A minibinder against the N-terminal strand of a bacterial thioesterase

A tryptophan on a strand near the N-terminus was the most distinctive residue of this site, offering both a broad aromatic face and a hydrogen-bond donor. It belonged to the target, a predicted thioesterase from Gammaproteobacteria. The structures described here, and every gain, loss or lack of change, were estimated by computation and not measured.

Target sequence: MTYVDAISWDMLNPFIMPIKVLEPHTDRLGHTNNTTYLNWMEEVSWRHIDPLGMSWAAHEKLGKAMAITRTEVDYLAASHADDELYIGTWITACDGRLQSSRHFQIFRPADGKTIVRANSHYACIDMKSGKPTRMPKEFVEAHRKAMEAHGLTPAPD

Starting binder sequence: MKRYVSLVLEVSPDDLENTLASLMKEIEENKDEYELSFIQIMEMKDDNGKEYYFIFANVAKKDDQ

This is the structural model for those sequences.
């Protein structure tokens, strides 16, 4: 069997999305804009959690969302128009109450390089007030499902 | 050495079932090297709006003897 690509990941079993870099994604130097990577990270995150019970409709019903409090990004190599990349994401921690964390890796199979590594940190908020609030059971369950698929468990310590 | 790999296929809807069967056969034949963790299937559309699929076979490479 002939595979079109092979991807090397930081951790087991990420949720994966393919990416084609287009000219509008790049700056005058022909390099993908740093903000474009952030947009892809947001997109893959929504695709990941949507089928796990955290669709937008579920957010509206519950009146709660996971808001980013910090993102750390390492831009490790440039990418260019026509590059074919893959983004993988993992929910890496969840305290079952307020906070969670997510890891991202963007990989280019053509030369075997990781383009970006990133981590995002979240707190649950009430959408109307913007104040911190406890995660509903639906969010806790979605995080548990994701972490189990990655071979991770929410540990007490 | 990296231990976590996704093997990637692109396939038409008509070939999806046969490709999945061939993939499972190949993974079974290589059980000494790889352990399958999960298969992710993602529906895509080309520039003409025609459906195709990515298949990601997420495997853990078994080290050495």
């Amino acid at each position: 069997m002939t595979y079109v690509d092979a991807i090397s990941w930081d951790m087991l079993n990420p949720f994966i999305m393919p990416i084609k870099v287009l000219e509008p994604h790049t700056d005058r130097l022909g390099h993908t804009n740093n903000t474009t990577y952030l947009n892809w990270m947001e997109e893959v995150s929504w695709r990941h959690i949507d089928p796990l019970g955290m669709s937008w409709a579920a957010h509206e019903k519950l009146g709660k969302a996971m808001a980013i409090t910090r993102t750390e990004v390492d831009y490790l190599a440039a990418s260019h128009a026509d590059d074919e990349l893959y983004i993988g994401t993992w929910i890496t921690a969840c305290d079952g109450r307020l906070q969670s964390s997510r890891h991202f890796q963007i990989f280019r199979p053509a030369d075997g390089k990781t383009i970006v590594r990133a981590n995002s940190h979240y707190a649950c908020i009430d959408m109307k007030s913007g104040k911190p609030t406890r995660m509903p059971k639906e969010f806790v369950e979605a995080h548990r499902k994701a972490m189990e698929a990655h071979g991770l468990t929410p540990a007490p310590d | 050495m990296k231990r976590y790999v996704s093997l990637v296929l692109e396939v038409s809807p008509d070939d999806l079932e046969n490709t999945l069967a061939s993939l499972m056969k190949e993974i079974e034949e290589n059980k000494d090297e790889y352990e399958l963790s999960f298969i992710q299937i993602m529906e895509m559309k080309d520039d003409n709006g025609k459906e195709y699929y990515f298949i990601f076979a997420n495997v853990a490479k078994k080290d050495d003897q």

In the starting model, the binder's first strand paired with the target's backbone: binder Y4 with the tryptophan, W9, binder S6 with target I7, and binder V8 with target V4 and D5. The binder's other strands covered target L12 to P18 and Y86, while its helix met target M1 and Y3. All substitutions below were made in the binder, and each variant was compared with the reference, the best design up to that point.

The first variant, Y4->F, S6->A and L23->M, was strongly disfavored by the calculation. It yielded no reliable model of the complex. In the reference, Y4 lay against target W9, M11 and L12, S6 hydrogen-bonded to W9, and L23 in the helix touched target M1 and Y3. Two hydroxyl groups disappeared at once, and the serine's may have mattered, but the three changes could not be separated.

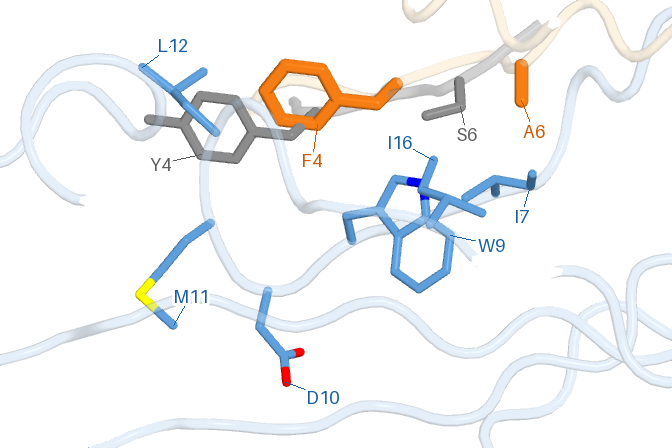
Y4->F and S6->A near target I7, W9, M11 and L12, with old side chains gray, new ones orange and target residues blue. Dashes in these pictures mark polar contacts in a single prediction; only those that persist from model to model count as bonds in the text.

With Y4->V, V8->W and M42->I, predicted binding was far worse, and again no dependable pose emerged. V8 had fitted among target V4, D5, I7 and Y86, where an indole was plausibly too large. Valine at position 4 offered less reach than tyrosine, and isoleucine put a branched side chain where flexible M42, on the second strand, had met target F15, M17 and P18.

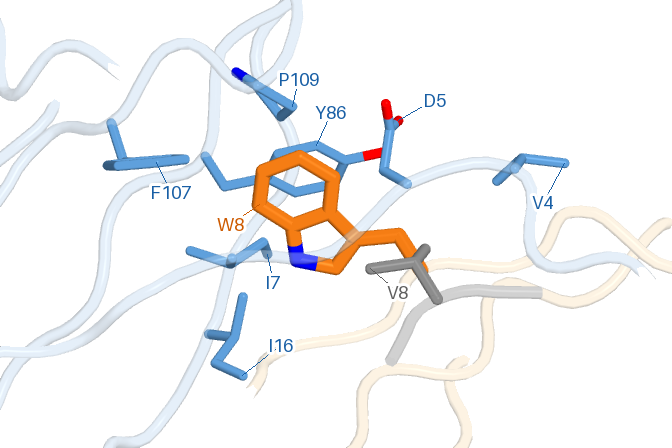
V8->W, laid onto the earlier design's pose, among target V4, D5, I7 and Y86.

The calculation disfavored K2->E, Y4->L and L9->A. The charge reversal in the binder's opening loop preserved contact with target S8. Leucine kept the backbone pairing at position 4 but no longer packed against target W9, and alanine gave up most of L9's contact with target M1 and Y3. Reduced nonpolar coverage at both ends of the strand was a likely cause.

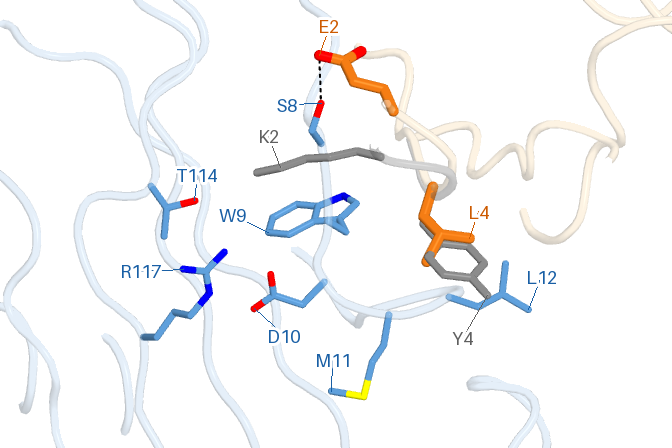
Y4->L and K2->E beside target S8, W9, M11 and L12.

S22->A with E26->M, both in the helix, was predicted to bind worse. S22 had only grazed target M1, whereas E26 had rested against target Y3 and hydrogen-bonded to it. Neither replacement held a steady contact, and binder V8 lost its backbone bond to target V4, suggesting that this end of the interface had loosened.

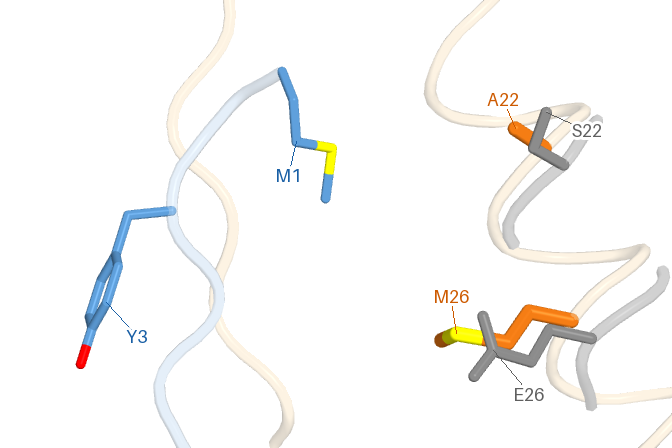
E26->M and S22->A near target M1 and Y3.

The combination V5->G, E26->Y and E51->I was favored by the calculation and became the reference. Y26 exchanged the glutamate's hydrogen bond to target Y3 for packing against target M1, whose flexible, sulfur-bearing side chain suits an aromatic partner. Position 5 remained marginal to the interface and position 51 outside it, while binder N58 gained a bond to the backbone of target P14. The tyrosine offered the most visible explanation, though it was not tested alone.

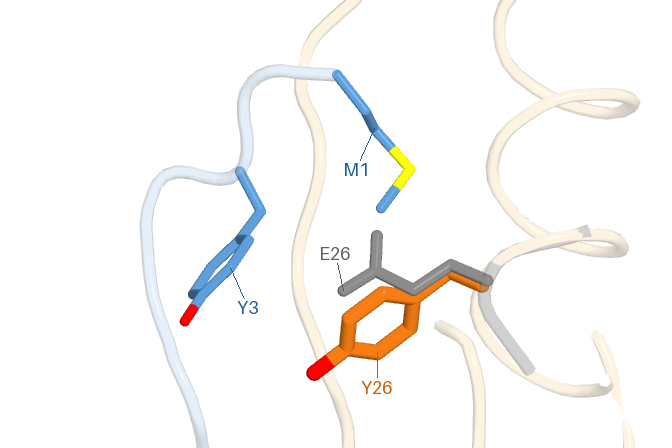
E26->Y beside target M1 and Y3.

S6->T and Q40->E together gave much worse predicted binding. T6 still hydrogen-bonded to target W9 and now touched I16, but its backbone pairing with I7 was gone. On the second strand, Q40 had hydrogen-bonded to the backbone of target I16; E40 kept only the contact with F15. A carboxylate cannot donate a hydrogen bond as an amide can, and may have been costly to shield from water.

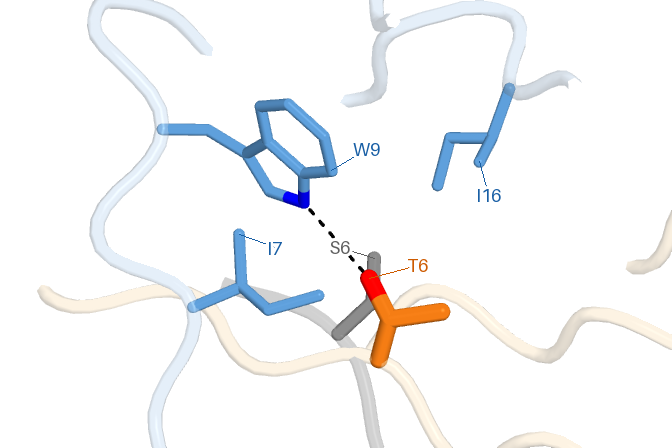
S6->T with target I7, W9 and I16.

The variant carrying V8->N, E10->N and N58->V was heavily disfavored. No credible pose was obtained. It placed a polar amide in the largely nonpolar surroundings of V8 and removed the amide with which N58, on the third strand, had bonded to target N13 and P14. Either mismatch could have been responsible; E10 had scarcely reached target V4.

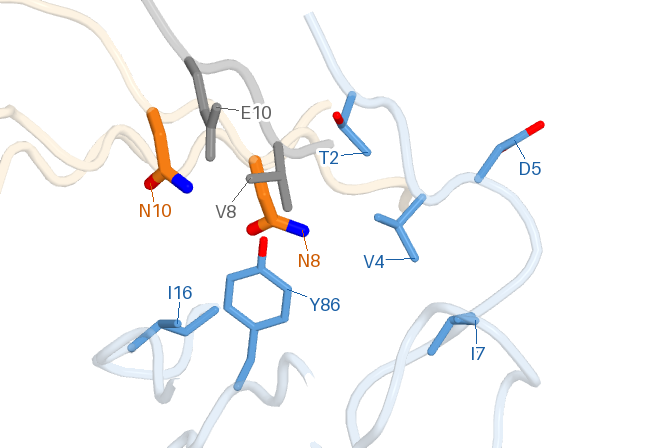
V8->N and E10->N near target V4, D5, I7 and Y86.

Predicted binding worsened with M1->R, E10->K and L36->V. The arginine lost the faint contacts of binder M1 with target A6 to S8, K10 merely brushed target T2 and Y3, and position 36 stayed clear of the target. Binder L9 also parted from target M1, but these peripheral changes offered no clear explanation.

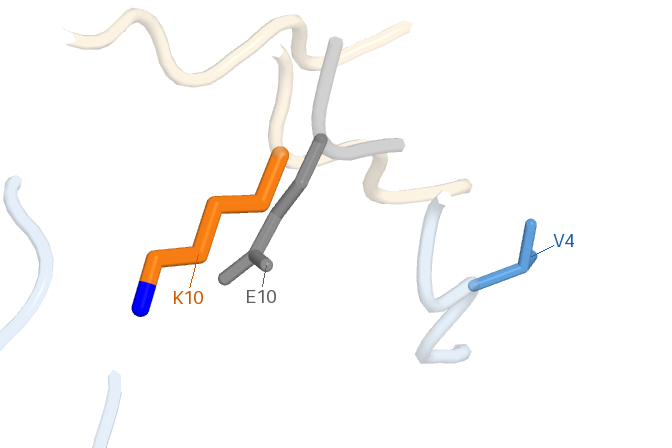
E10->K near target V4.

F38->L with F56->Y was disfavored. L38, on the second strand, still touched target N13, and Y56, on the third, still met target I16 and Y86. The only reported loss was between binder M42 and target P18. The added hydroxyl may have sat poorly in this nonpolar patch, although the contacts did not establish that.

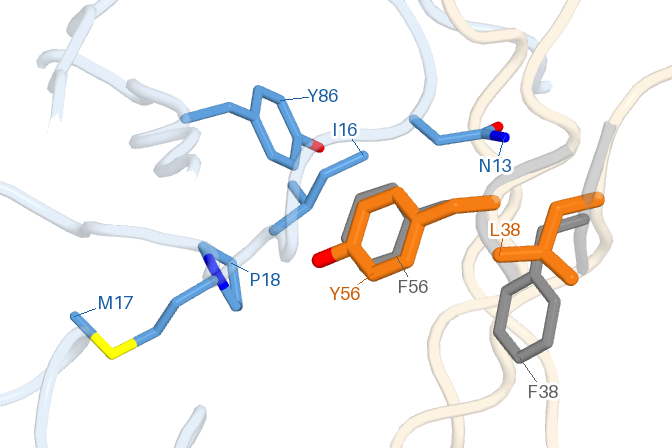
F56->Y and F38->L facing target N13, I16, P18 and Y86.

The pair F38->R and Q40->L was also predicted to bind worse. Arginine maintained the contact with target N13. Leucine, however, could not reproduce the glutamine's bond to the backbone of target I16, and made only glancing contact with P14 and I16. As with glutamate, the result suggested that position 40 needed its amide.

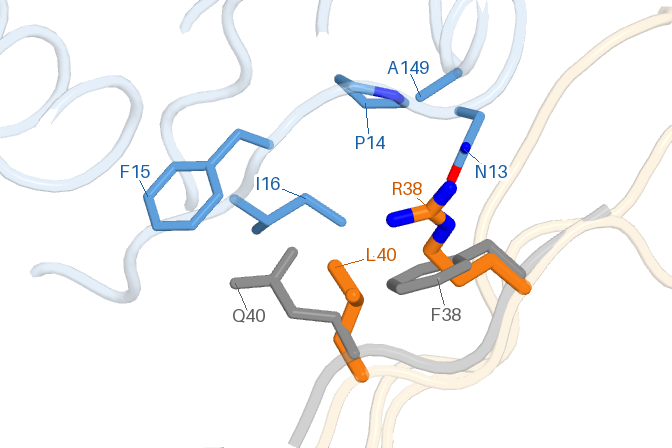
Q40->L and F38->R near target N13, P14, F15 and I16.

For K2->N, Y4->F and E10->F, the calculation gave a large loss. N2 lacked the backbone hydrogen bond that K2 made to target S8 in this reference. F4 retained only target L12, without the pairing to W9, and binder V8 separated from target D5. F10 reached target P18, far from its former neighbor V4, so the binder had probably shifted as a whole at the expense of strand pairing.

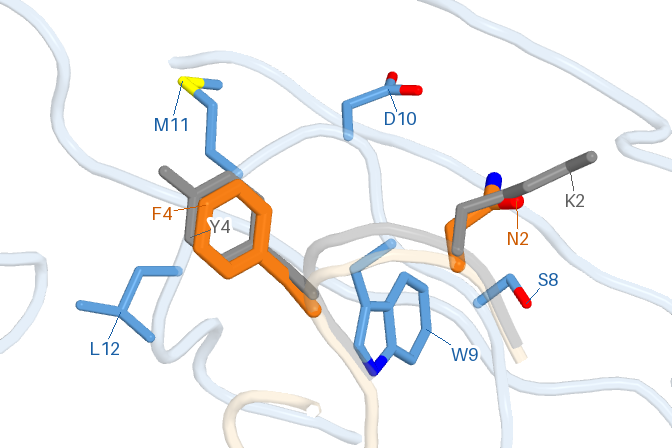
Y4->F and K2->N beside target S8, W9, M11 and L12.

V8->K, F56->V and N58->M were strongly disfavored as a set. The complex could not be modelled with confidence. Lysine brought a long, charged side chain into the valine's nonpolar niche, V56 offered less surface to target I16 and Y86, and methionine could not replace the hydrogen bonds of N58. Any of these might have sufficed.

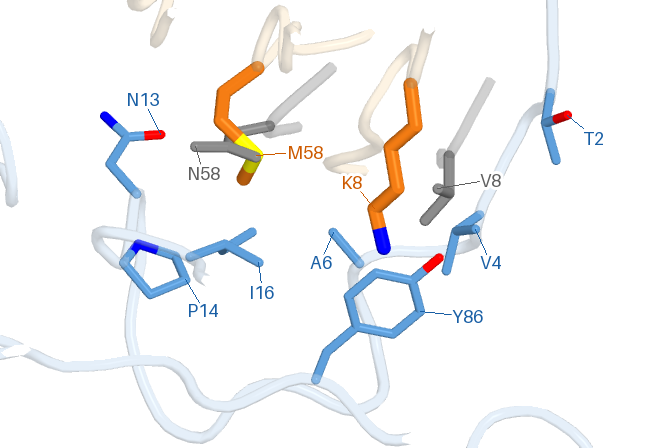
V8->K and N58->M near target V4, N13, P14, I16 and Y86.

Y4->W, L9->E and F54->Y left predicted binding about the same, and the reference was retained. W4 kept the backbone bond to target W9 and lay across D10, M11 and L12. E9 held target Y3 but lost M1, while Y54, on the third strand, preserved the contacts with target P18 and Y86. New packing by the helix against target Y3 may have helped offset the loss of V8's backbone bonds.

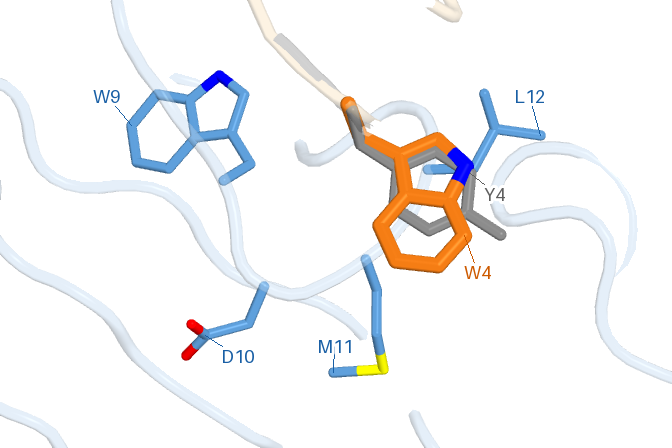
Y4->W beside target W9, D10, M11 and L12.

A steep fall in predicted binding accompanied Y4->G, E10->R and L23->Q. Glycine still paired with target W9 but had no side chain to cover W9, M11 and L12, and Q23 abandoned target M1. R10 gained a backbone bond to target T2 and contact with Y3, while binder N58 lost its bond to target N13. Strand pairing apparently needed the support of nonpolar packing.

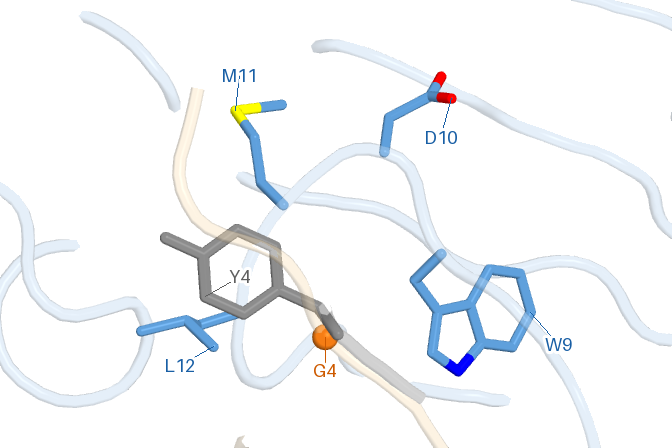
Y4->G with target W9, D10, M11 and L12.

The calculation disfavored L9->Y, L23->M and Q40->N. Y9 extended its coverage across target M1, T2 and Y3, but neither M23 nor N40 kept a steady contact. Asparagine carries the same amide as glutamine on a chain one carbon shorter, which was probably too short to reach the backbone of target I16.

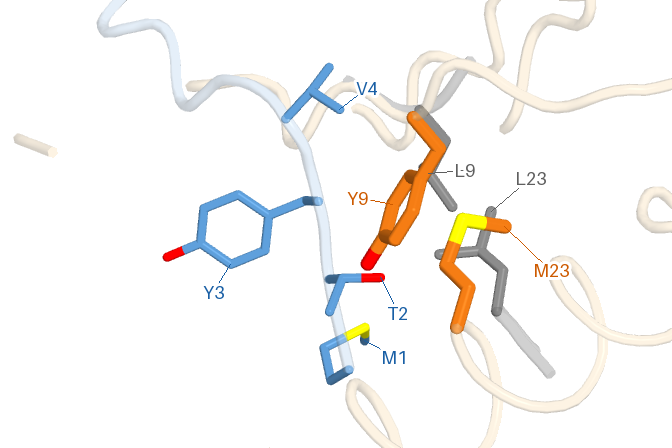
L9->Y and L23->M near target M1, T2 and Y3.

E10->K with F38->G was predicted to bind better, and both were carried into the new reference. K10 settled against target V4, which the glutamate had only skimmed. G38 had little contact with target N13, but neighboring binder S37 now packed against N13 and made a backbone hydrogen bond to it. Removing the ring may have let the strand approach more closely. Since E10->K had also appeared in a disfavored variant, its own contribution remained uncertain.

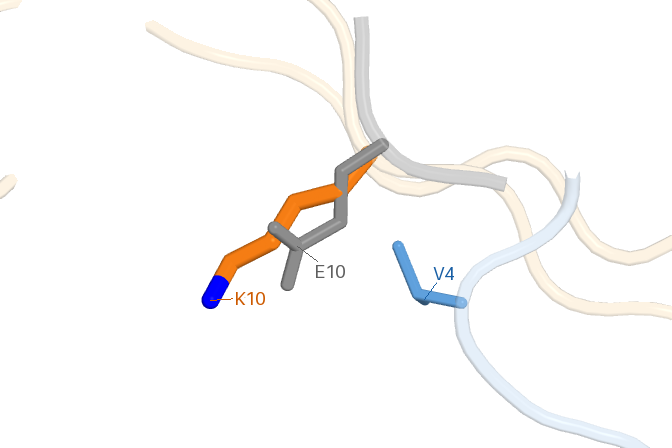
E10->K alongside target V4.

S37->M and F56->I were together disfavored. Methionine preserved the serine's contacts with target L12 and N13, including the backbone bond. I56 kept target I16 but lost Y86, making the missing aromatic contact the likelier cause.

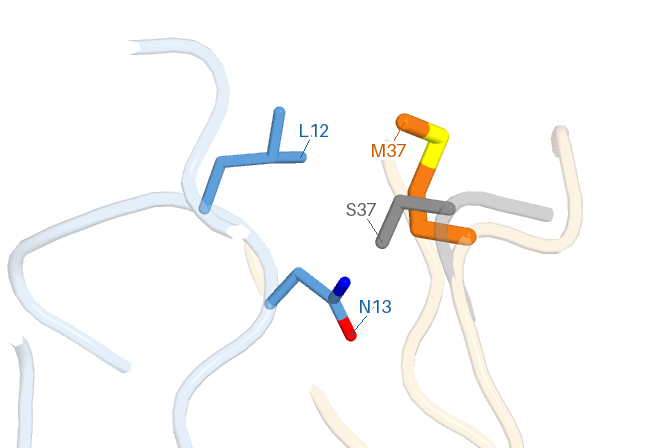
S37->M beside target L12 and N13.

With S6->R, L9->I and F54->I, the binder was predicted to bind far worse. It had no trustworthy pose. Arginine demanded much more room than the serine lodged beside target I7 and W9, and brought a charge with it. The isoleucines also reshaped the surfaces facing target M1 and Y3 and target P18 and Y86, so crowding at position 6 was only an inference.

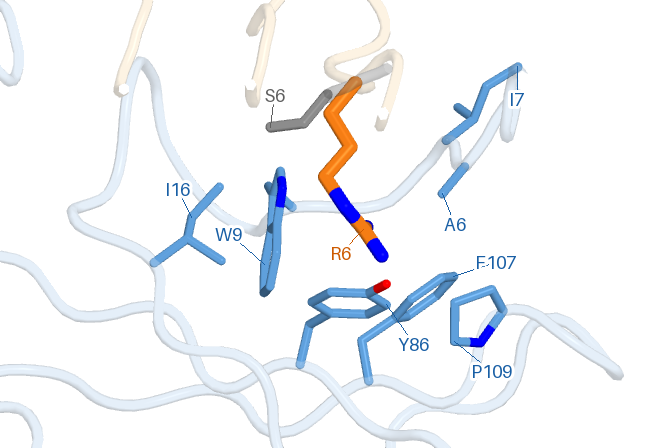
S6->R among target I7, W9, I16 and Y86.

The calculation found little difference for S6->T, Y26->F and F54->I, and none was adopted. T6 kept both the pairing with target I7 and the hydrogen bond to W9, adding contact with I16. F26 still met target M1, and I54 retained target P18 while losing Y86. Tolerance of these changes pointed toward Q40->E and S6->R in the earlier large losses, although the accompanying sequences differed.

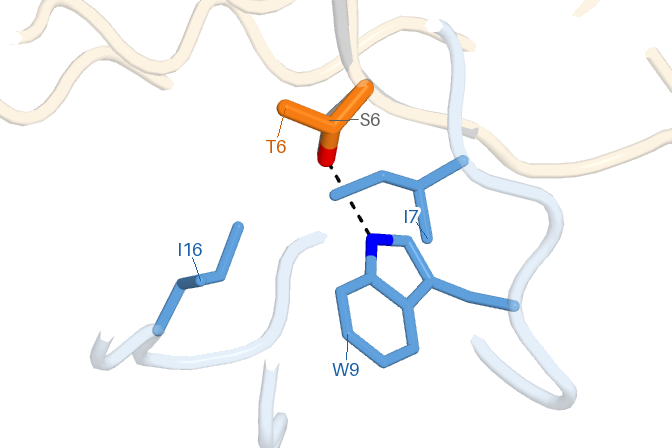
S6->T near target I7, W9 and I16.

The best design overall carried V5->G, E10->K, E26->Y, F38->G and E51->I. It was predicted to bind better than the starting design, with a confidently modelled interface.

Final binder sequence: MKRYGSLVLKVSPDDLENTLASLMKYIEENKDEYELSGIQIMEMKDDNGKIYYFIFANVAKKDDQ

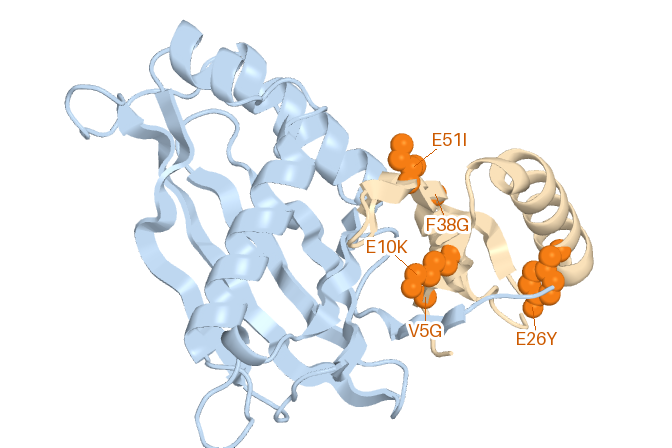
The final complex, with the target pale blue, the binder pale orange and side chains that differ from the start as orange spheres.

The predictions favored a binder that paired with the target's N-terminal strand and supported that pairing with closely fitted side chains. At binder position 4 they favored tyrosine over target M11 and L12, with tryptophan tolerated; every variant with phenylalanine or a smaller residue fared worse. Position 6 suited a small hydroxyl-bearing residue beside target W9, and position 8 a compact, nonpolar valine. Because substitutions always came in groups, each of these preferences was an inference.

Around that strand, the predictions favored the amides of binder Q40 and N58 for bonding to target I16, N13 and P14, and phenylalanine at position 56 against target I16 and Y86. Leucine at position 23 and an aromatic ring at 26 suited target M1. Glycine at 38, introduced with lysine at 10, accompanied closer contact with target N13, while position 54 was more permissive. The changes to avoid, on these calculations, were bulk or polarity at position 8, a long charged residue at 6, loss of coverage at 4 or 56, and replacement of either amide.